Scientist: The target is the DRBM domain of ribonuclease 3 from Psychromonas ingrahamii: DPKTRLQEHLQSRKQPLPIYEVLEIKGEAHNQRFTMSCSIDGLKSVQGQGTSRRKAEQIAANKMLDSLSG

The starting antibody Fv, with each chain numbered sequentially, is: VH: QVQLQESGAEVMKPGASVKISCKATGYSITEHAMEWVKQRPGHGLEWIGEILPSKGFTYYNEKFKGKATFTADTSSNTAYMQLSSLTSEDSAVYYCARRRGVFDYWGQGTTLTVSS VL: DIELTQSPATLSVTPGDSVSLSCRASQSVGIDLHWYQQKSHESPRLLIKYINTLHSGIPSRFSGSGSGTDFTLSINSVETEDFGMYFCQQTYDNPVTFGGGTKLEIK

Co-folded model of the target and the binder:
């Protein structure tokens, strides 16, 4: 789970926890799309999109993990 | 200093509508989502849904679709929840809460009593 | 909907006792499990976020643990100001849901 991995990565380095916030909700009840941000104090913010808040957050967390490894 | 001030207690008849306000100070409501929560004795806390005031995006718990409607007035820094077609099941305390990842600040609660 | 079951419903303790409150989820909620305190006639107050992270200003006698579906809020040496209701909350999937609460009361 990328949110778990990101949290563990940040905690091991005594960094602040990520903040996940919804930026956009589009579509109808059975066809919604969420845009979520993942922000860490003092670092860049990244975004993820998905058919649920959870999926969008997971995508955002993976992007953040990738940016921290590069 | 972040504070959420809700409107005062309401006593309403069945079938009426009510609009509860949640005025924020200490931050702009365009910065974070606002959540709404219902609390009845014996039923605990129930999430009603959320609004993103910057663009007016909303998400409702399916249980409250058709019952609750969220709006916001960014110029007055105030979020609103309207409850329609009131019944005794709507008697509860209603909270607004700011969501910055988690629900970190809560209003003081608005008590709604629906009686004939 | 993800159901959160808290146990026990009531804990009667003496100040100075250490206690553990249980929250069990009907399915995994990952790290998206949070704890709130609600004292009589007050709104909820965030205590612990993401299983085990203390919110700013919360005394260190509060701690959280667990994973997956099984979570615990611990209070080391209960103080008189700690009596009240405690709720767990999941934000893993919509709708957001809360547990039914545990009432911590003086023996």
């Amino acid at each position: 789970d990328p949110k778990t991995r990101l949290q563990e990565h940040l905690q091991s380095r005594k960094q602040p926890l990520p903040i996940y916030e919804v930026l956009e909700i589009k579509g109808e009840a059975h066809n919604q799309r969420f845009t979520m941000s993942c922000s860490i104090d003092g670092l860049k913010s990244v975004q993820g999109q998905g058919t649920s808040r959870r999926k969008a957050e997971q995508i955002a967390a993976n992007k953040m993990l990738d940016s921290l490894s590069g | 200093q972040v504070q959420l001030q809700e409107s005062g207690a309401e006593v309403m008849k069945p079938g009426a509508s009510v609009k509860i306000s949640c005025k924020a100070t200490g931050y702009s409501i365009t910065e974070h989502a606002m959540e709404w929560v219902k609390q009845r004795p014996g039923h605990g806390l129930e999430w009603i849904g959320e609004i993103l005031p910057s663009k007016g995006f909303t998400y409702y718990n399916e249980k409250f679709k058709g019952k609750a409607t969220f709006t916001a007035d960014t110029s007055s820094n105030t979020a609103y929840m309207q409850l329609s077609s009131l019944t005794s099941e709507d008697s509860a305390v209603y909270y607004c809460a700011r969501r910055r990842g988690v629900f970190d600040y809560w209003g003081q609660g608005t008590t709604l009593t629906v009686s004939s | 909907d993800i159901e959160l079951t808290q146990s026990p419903a009531t804990l009667s303790v003496t100040p100075g006792d250490s206690v553990s409150l249980s929250c069990r989820a009907s399915q995994s909620v990952g790290i998206d499990l949070h704890w709130y305190q609600q004292k009589s006639h007050e709104s909820p107050r965030l205590l612990i976020k993401y299983i085990n992270t203390l919110h700013s200003g919360i005394p260190s006698r509060f701690s959280g643990s667990g994973s997956g579906t099984d979570f615990t809020l611990s209070i080391n040496s209960v103080e008189t100001e700690d009596f009240g209701m405690y709720f767990c909350q999941q934000t893993y999937d919509n709708p957001v849901t809360f547990g039914g609460g545990t009432k911590l009361e003086i023996k």

Colleague: All structures and substitution effects here come from computational prediction, not measurement.

Scientist: With H: and L: marking the heavy and light chains, and target residues unprefixed, what does the first round, H:F57->Q/L:I31->N/L:N94->Y, do?

Colleague: Initially H:F57 rests on E24 and I25, L:I31 lies against helical K3, T4 and Q7, and L:N94 grazes F34 and R53. The variant ranks better and is carried forward. H:Q57 adds a hydrogen bond to the I25 backbone, L:N31 bonds to Q7 and the K3 backbone, and L:Y94 packs against F34 and R53, bonding to the latter. Elsewhere, H:K55 pairs with E24, L:N52 with Q7 and L:T53 with Q11. The added polar contacts probably help, though no substitution can be credited alone.

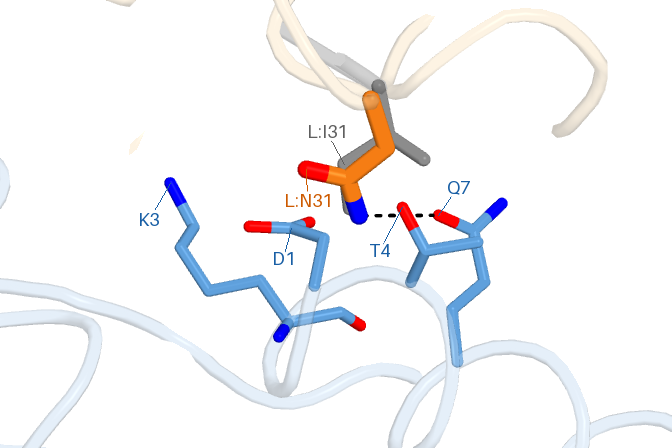
L:I31->N beside D1, K3, T4 and Q7, with the old side chain gray, the new orange and target residues blue. Only one of the repeated predictions is pictured each time, with dashes for its possible hydrogen bonds; a bond that most other predictions lack is treated as absent in the text.

Scientist: What about H:Y59->R/L:Y92->N?

Colleague: H:Y59 covers Q32 and F34, while L:Y92 leans on R54. This is a far poorer predicted binder. The pose changes, leaving H:R59 without a stable partner and L:N92 hydrogen-bonded to R13. One or both rings may hold the original orientation.

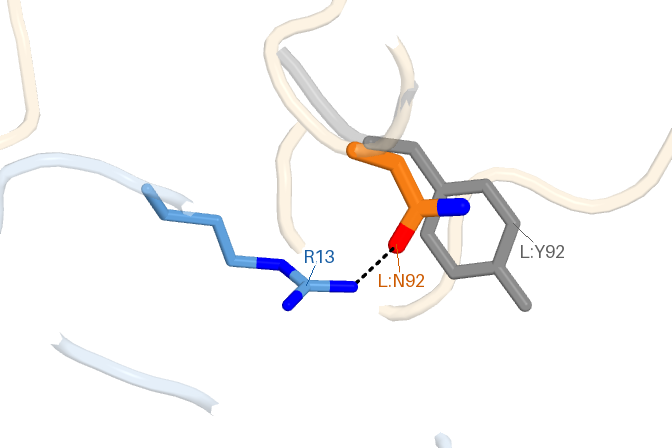
L:Y92->N near R13, with the old binder superimposed on the new pose.

Scientist: And H:E50->L/L:Y94->L?

Colleague: H:E50 forms a salt bridge with R53, and L:Y94 contacts both R53 and F34. The pair is predicted to boost binding, giving the best design so far. L:L94 keeps the packing without the hydrogen bond, and H:L50 only brushes I25 and R53. These contacts don't explain the gain; perhaps burying the glutamate costs more than its salt bridge returns.

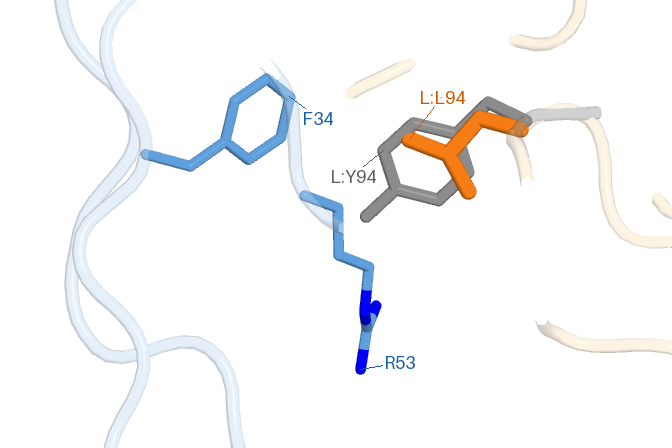
L:Y94->L beside F34 and R53.

Scientist: Building on that, how does H:L52->M/H:K55->D/L:D93->E fare?

Colleague: H:L52 sits on strand residues V22 and E24, H:K55 bonds to E24 and the L23 backbone, and L:D93 pairs with R54. It ranks far worse, with no reliable placement. Aspartate facing E24 suggests repulsion, although the other substitutions may contribute.

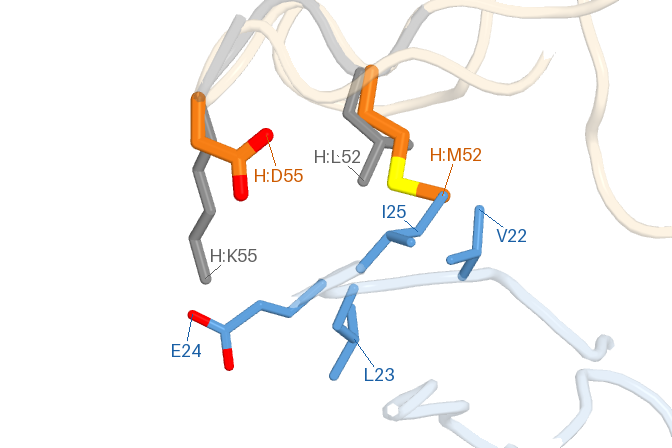
H:L52->M/H:K55->D overlaid on the earlier pose, near V22, L23, E24 and I25.

Scientist: What happens with H:R100->L/L:N52->L/L:Y92->Q?

Colleague: H:R100 lies on I19, L:N52 hydrogen-bonds to Q7 and Q11, and L:Y92 meets R54. The combination is computed to be unfavorable. L:Q92 still reaches R54, but both leucines make little contact. L:N31 loses K3, and the backbone hydrogen bond between H:G101 and Y20 disappears. Several small losses may add up.

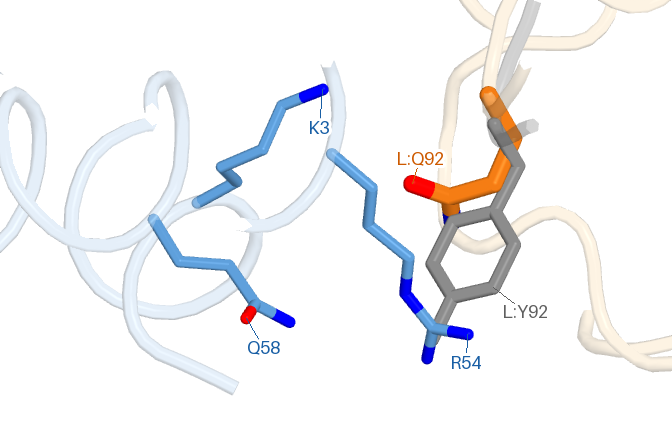
L:Y92->Q with K3, R54 and Q58.

Scientist: And L:N31->G/L:L94->D?

Colleague: L:N31 engages K3, T4 and Q7, and L:L94 rests against F34 and R53. This is predicted to be neutral and isn't kept. Glycine nearly lets go of the helix, and L:Y50 and L:N52 lose their bonds to Q7, while L:D94 and H:E35 gain salt bridges with R53. Gains and losses plausibly cancel.

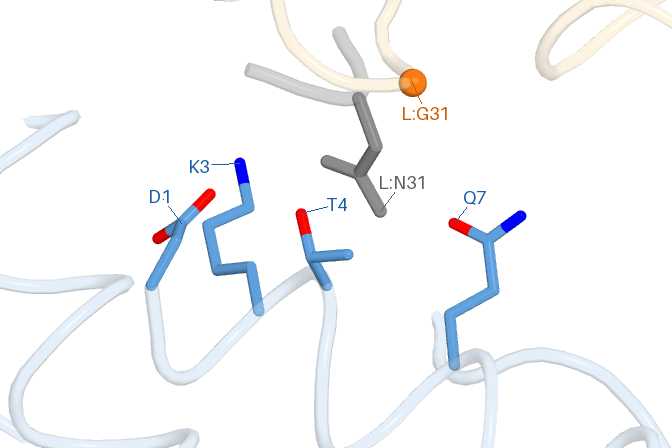
L:N31->G beside D1, K3, T4 and Q7.

Scientist: What does H:G101->F/L:Y92->F do?

Colleague: H:G101, in CDR-H3, bonds backbone to backbone with Y20, and L:Y92 contacts R54. The pair is predicted to diminish binding sharply, and no dependable pose emerges. A ring may not fit where the backbones approach so closely, though the lost tyrosine hydroxyl could also matter.

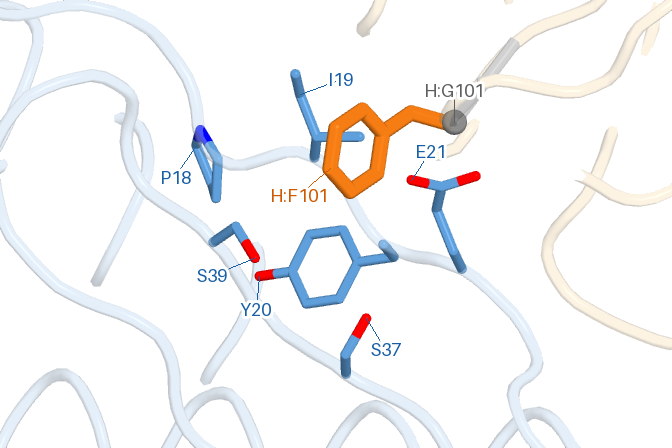
H:G101->F overlaid on the earlier pose, near P18, I19, Y20 and E21.

Scientist: How about H:L52->F/L:Y92->D?

Colleague: The leucine touches V22 and E24, the tyrosine R54. This round ranks far worse, leaving the pose uncertain. Phenylalanine might crowd the strand, or aspartate might be a poor replacement for a ring against R54, despite its complementary charge.

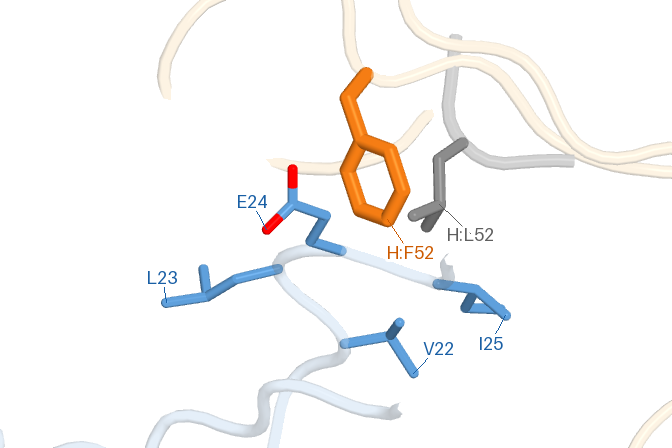
H:L52->F with V22, L23, E24 and I25.

Scientist: And H:G101->P/L:N31->I/L:L94->Y?

Colleague: H:G101 bonds to Y20, L:N31 to K3 and Q7, and L:L94 meets F34 and R53. The set is predicted to be strongly deleterious. H:P101 rests on I19 without the Y20 bond, L:I31 and L:Y94 pack without hydrogen bonds, and L:N52 loses Q7. Both light-chain residues appear in earlier leading designs, so suspicion falls on proline, which constrains the backbone and lacks an amide hydrogen.

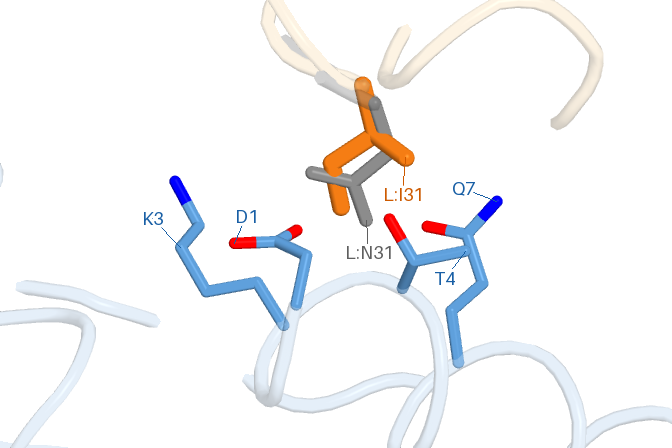
L:N31->I beside D1, K3, T4 and Q7.

Scientist: What comes of H:G101->L/L:K49->R/L:D93->N?

Colleague: H:G101 pairs with Y20 and L:D93 with R54, while framework residue L:K49 has no consistent target contact. The result is a much poorer predicted binder that can't be placed reliably. Bulk at H:101 and the lost charge at L:93 are both plausible causes.

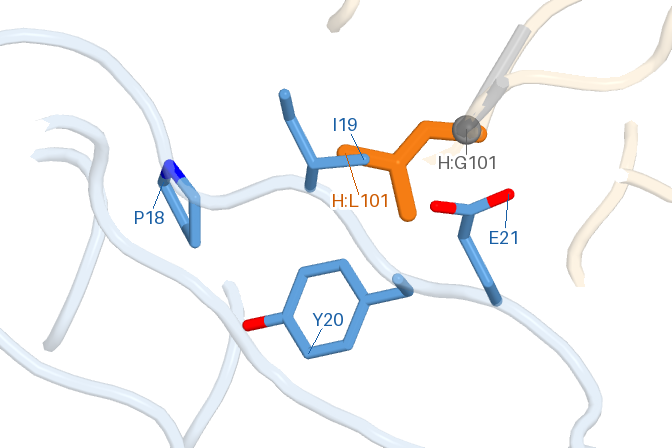
H:G101->L overlaid on the earlier pose, near P18, I19, Y20 and E21.

Scientist: And H:E35->N/H:K55->E/L:D93->R?

Colleague: H:E35 skims R53, while H:K55 and L:D93 form salt bridges with E24 and R54, respectively. This is computed to be highly unfavorable, with no trustworthy pose. Both charge reversals would put like charges together, a likely explanation.

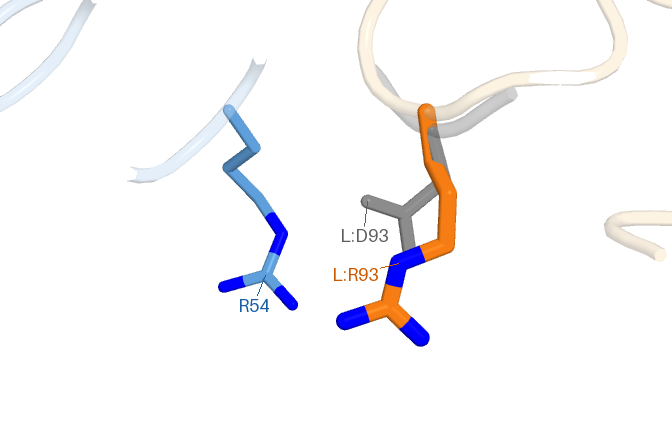
L:D93->R overlaid on the earlier pose, near R54.

Scientist: What about H:Y59->R/H:G101->F/L:Y92->F?

Colleague: H:Y59 touches Q32 and F34, H:G101 meets Y20, and L:Y92 flanks R54. The variant ranks far worse, its placement unresolved. It may combine crowding near Y20 with lost aromatic packing at F34.

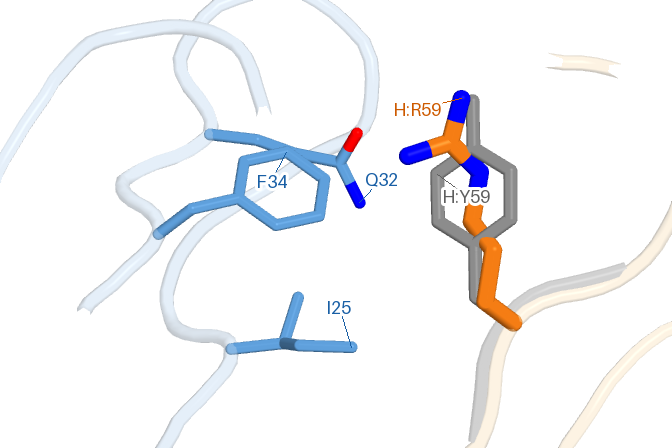
H:Y59->R overlaid on the earlier pose, near I25, Q32 and F34.

Scientist: How does L:D32->Y/L:Y50->F fare?

Colleague: L:D32 forms a salt bridge with K3, although it lies near the like-charged E57. L:Y50 covers L17 and bonds to Q7 through its backbone. The pair is predicted to diminish binding greatly, and yields no convincing pose. Phenylalanine could in principle preserve both L:Y50 contacts, so replacing the small acid with a bulky ring seems the likelier cause.

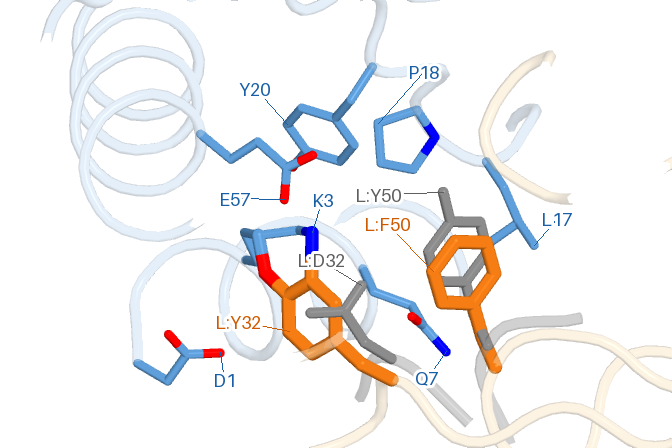
L:D32->Y/L:Y50->F with target residues including K3, Q7, L17 and E57.

Scientist: And H:L52->I/L:Y50->A/L:N52->S?

Colleague: H:L52 contacts V22 and E24, L:Y50 contacts L17 and Q7, and L:N52 bonds to Q7 and Q11. It ranks about the same, so the best design so far stands. H:I52 additionally reaches I25, as does H:Y59, and L:A50 still touches L17. L:S52 disengages, and the bonds from H:G101 to Y20 and L:N31 to K3 vanish. Extra packing on I25 may compensate.

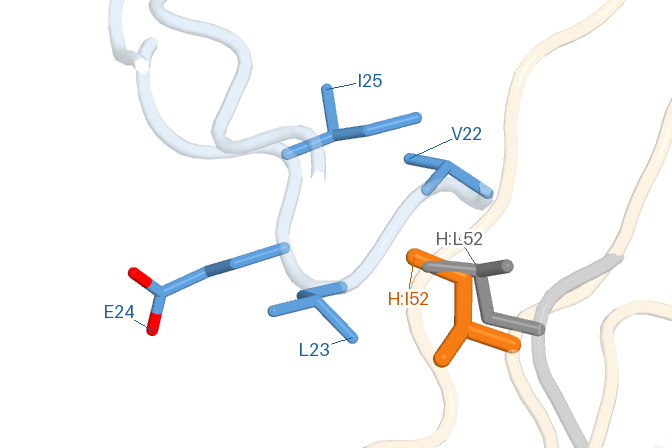
H:L52->I with V22, L23, E24 and I25.

Scientist: What does H:Q57->D/L:L94->N do?

Colleague: H:Q57 lies along E24 and I25, bonding to the I25 backbone, and L:L94 sits on F34 and R53. The round is predicted to be neutral. H:D57 keeps that bond and adds a salt bridge with K26, possibly offsetting the much lighter contact of L:N94.

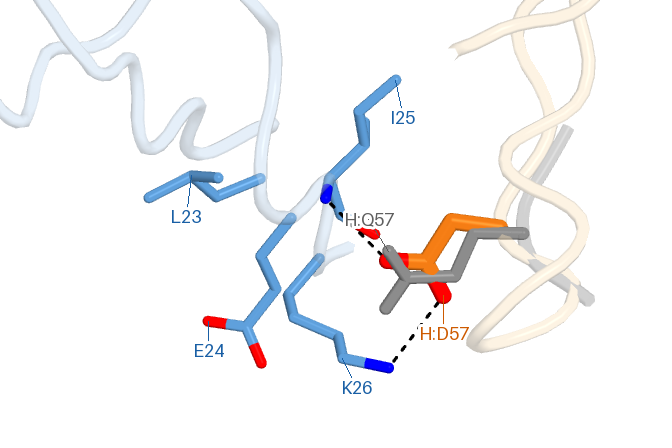
H:Q57->D with L23, E24, I25 and K26.

Scientist: Which design is best overall?

Colleague: The third round's, carrying H:E50->L/H:F57->Q/L:I31->N/L:N94->L, is a far better predicted binder than the start: VH: QVQLQESGAEVMKPGASVKISCKATGYSITEHAMEWVKQRPGHGLEWIGLILPSKGQTYYNEKFKGKATFTADTSSNTAYMQLSSLTSEDSAVYYCARRRGVFDYWGQGTTLTVSS VL: DIELTQSPATLSVTPGDSVSLSCRASQSVGNDLHWYQQKSHESPRLLIKYINTLHSGIPSRFSGSGSGTDFTLSINSVETEDFGMYFCQQTYDLPVTFGGGTKLEIK

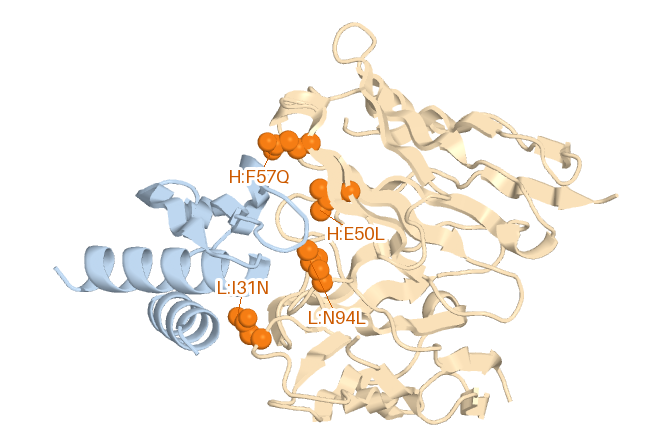
The final complex, with the target pale blue, the binder pale orange and side chains differing from the start as orange spheres.

Scientist: So what does this target want from a binder?

Colleague: The substitutions come in groups, so individual preferences are inferred. Along the target's strand, the predictions favor glycine at H:101 beside Y20, a branched aliphatic residue at H:52 on V22, and a polar side chain at H:57 bonding to the I25 backbone. They favor complementary charges, with H:K55 facing E24, L:D32 facing K3 and L:D93 facing R54, plus tyrosines at H:59 on F34 and L:92 on R54.

Near R53, leucines at H:50 and L:94 do well together, and L:N31 suits the helix around Q7. Still, L:31, L:50, L:52 and L:94 all vary in neutral combinations. The predictions argue against bulk or proline at H:101, reversing the salt-bridging charges, and replacing the tyrosines at H:59 and L:92.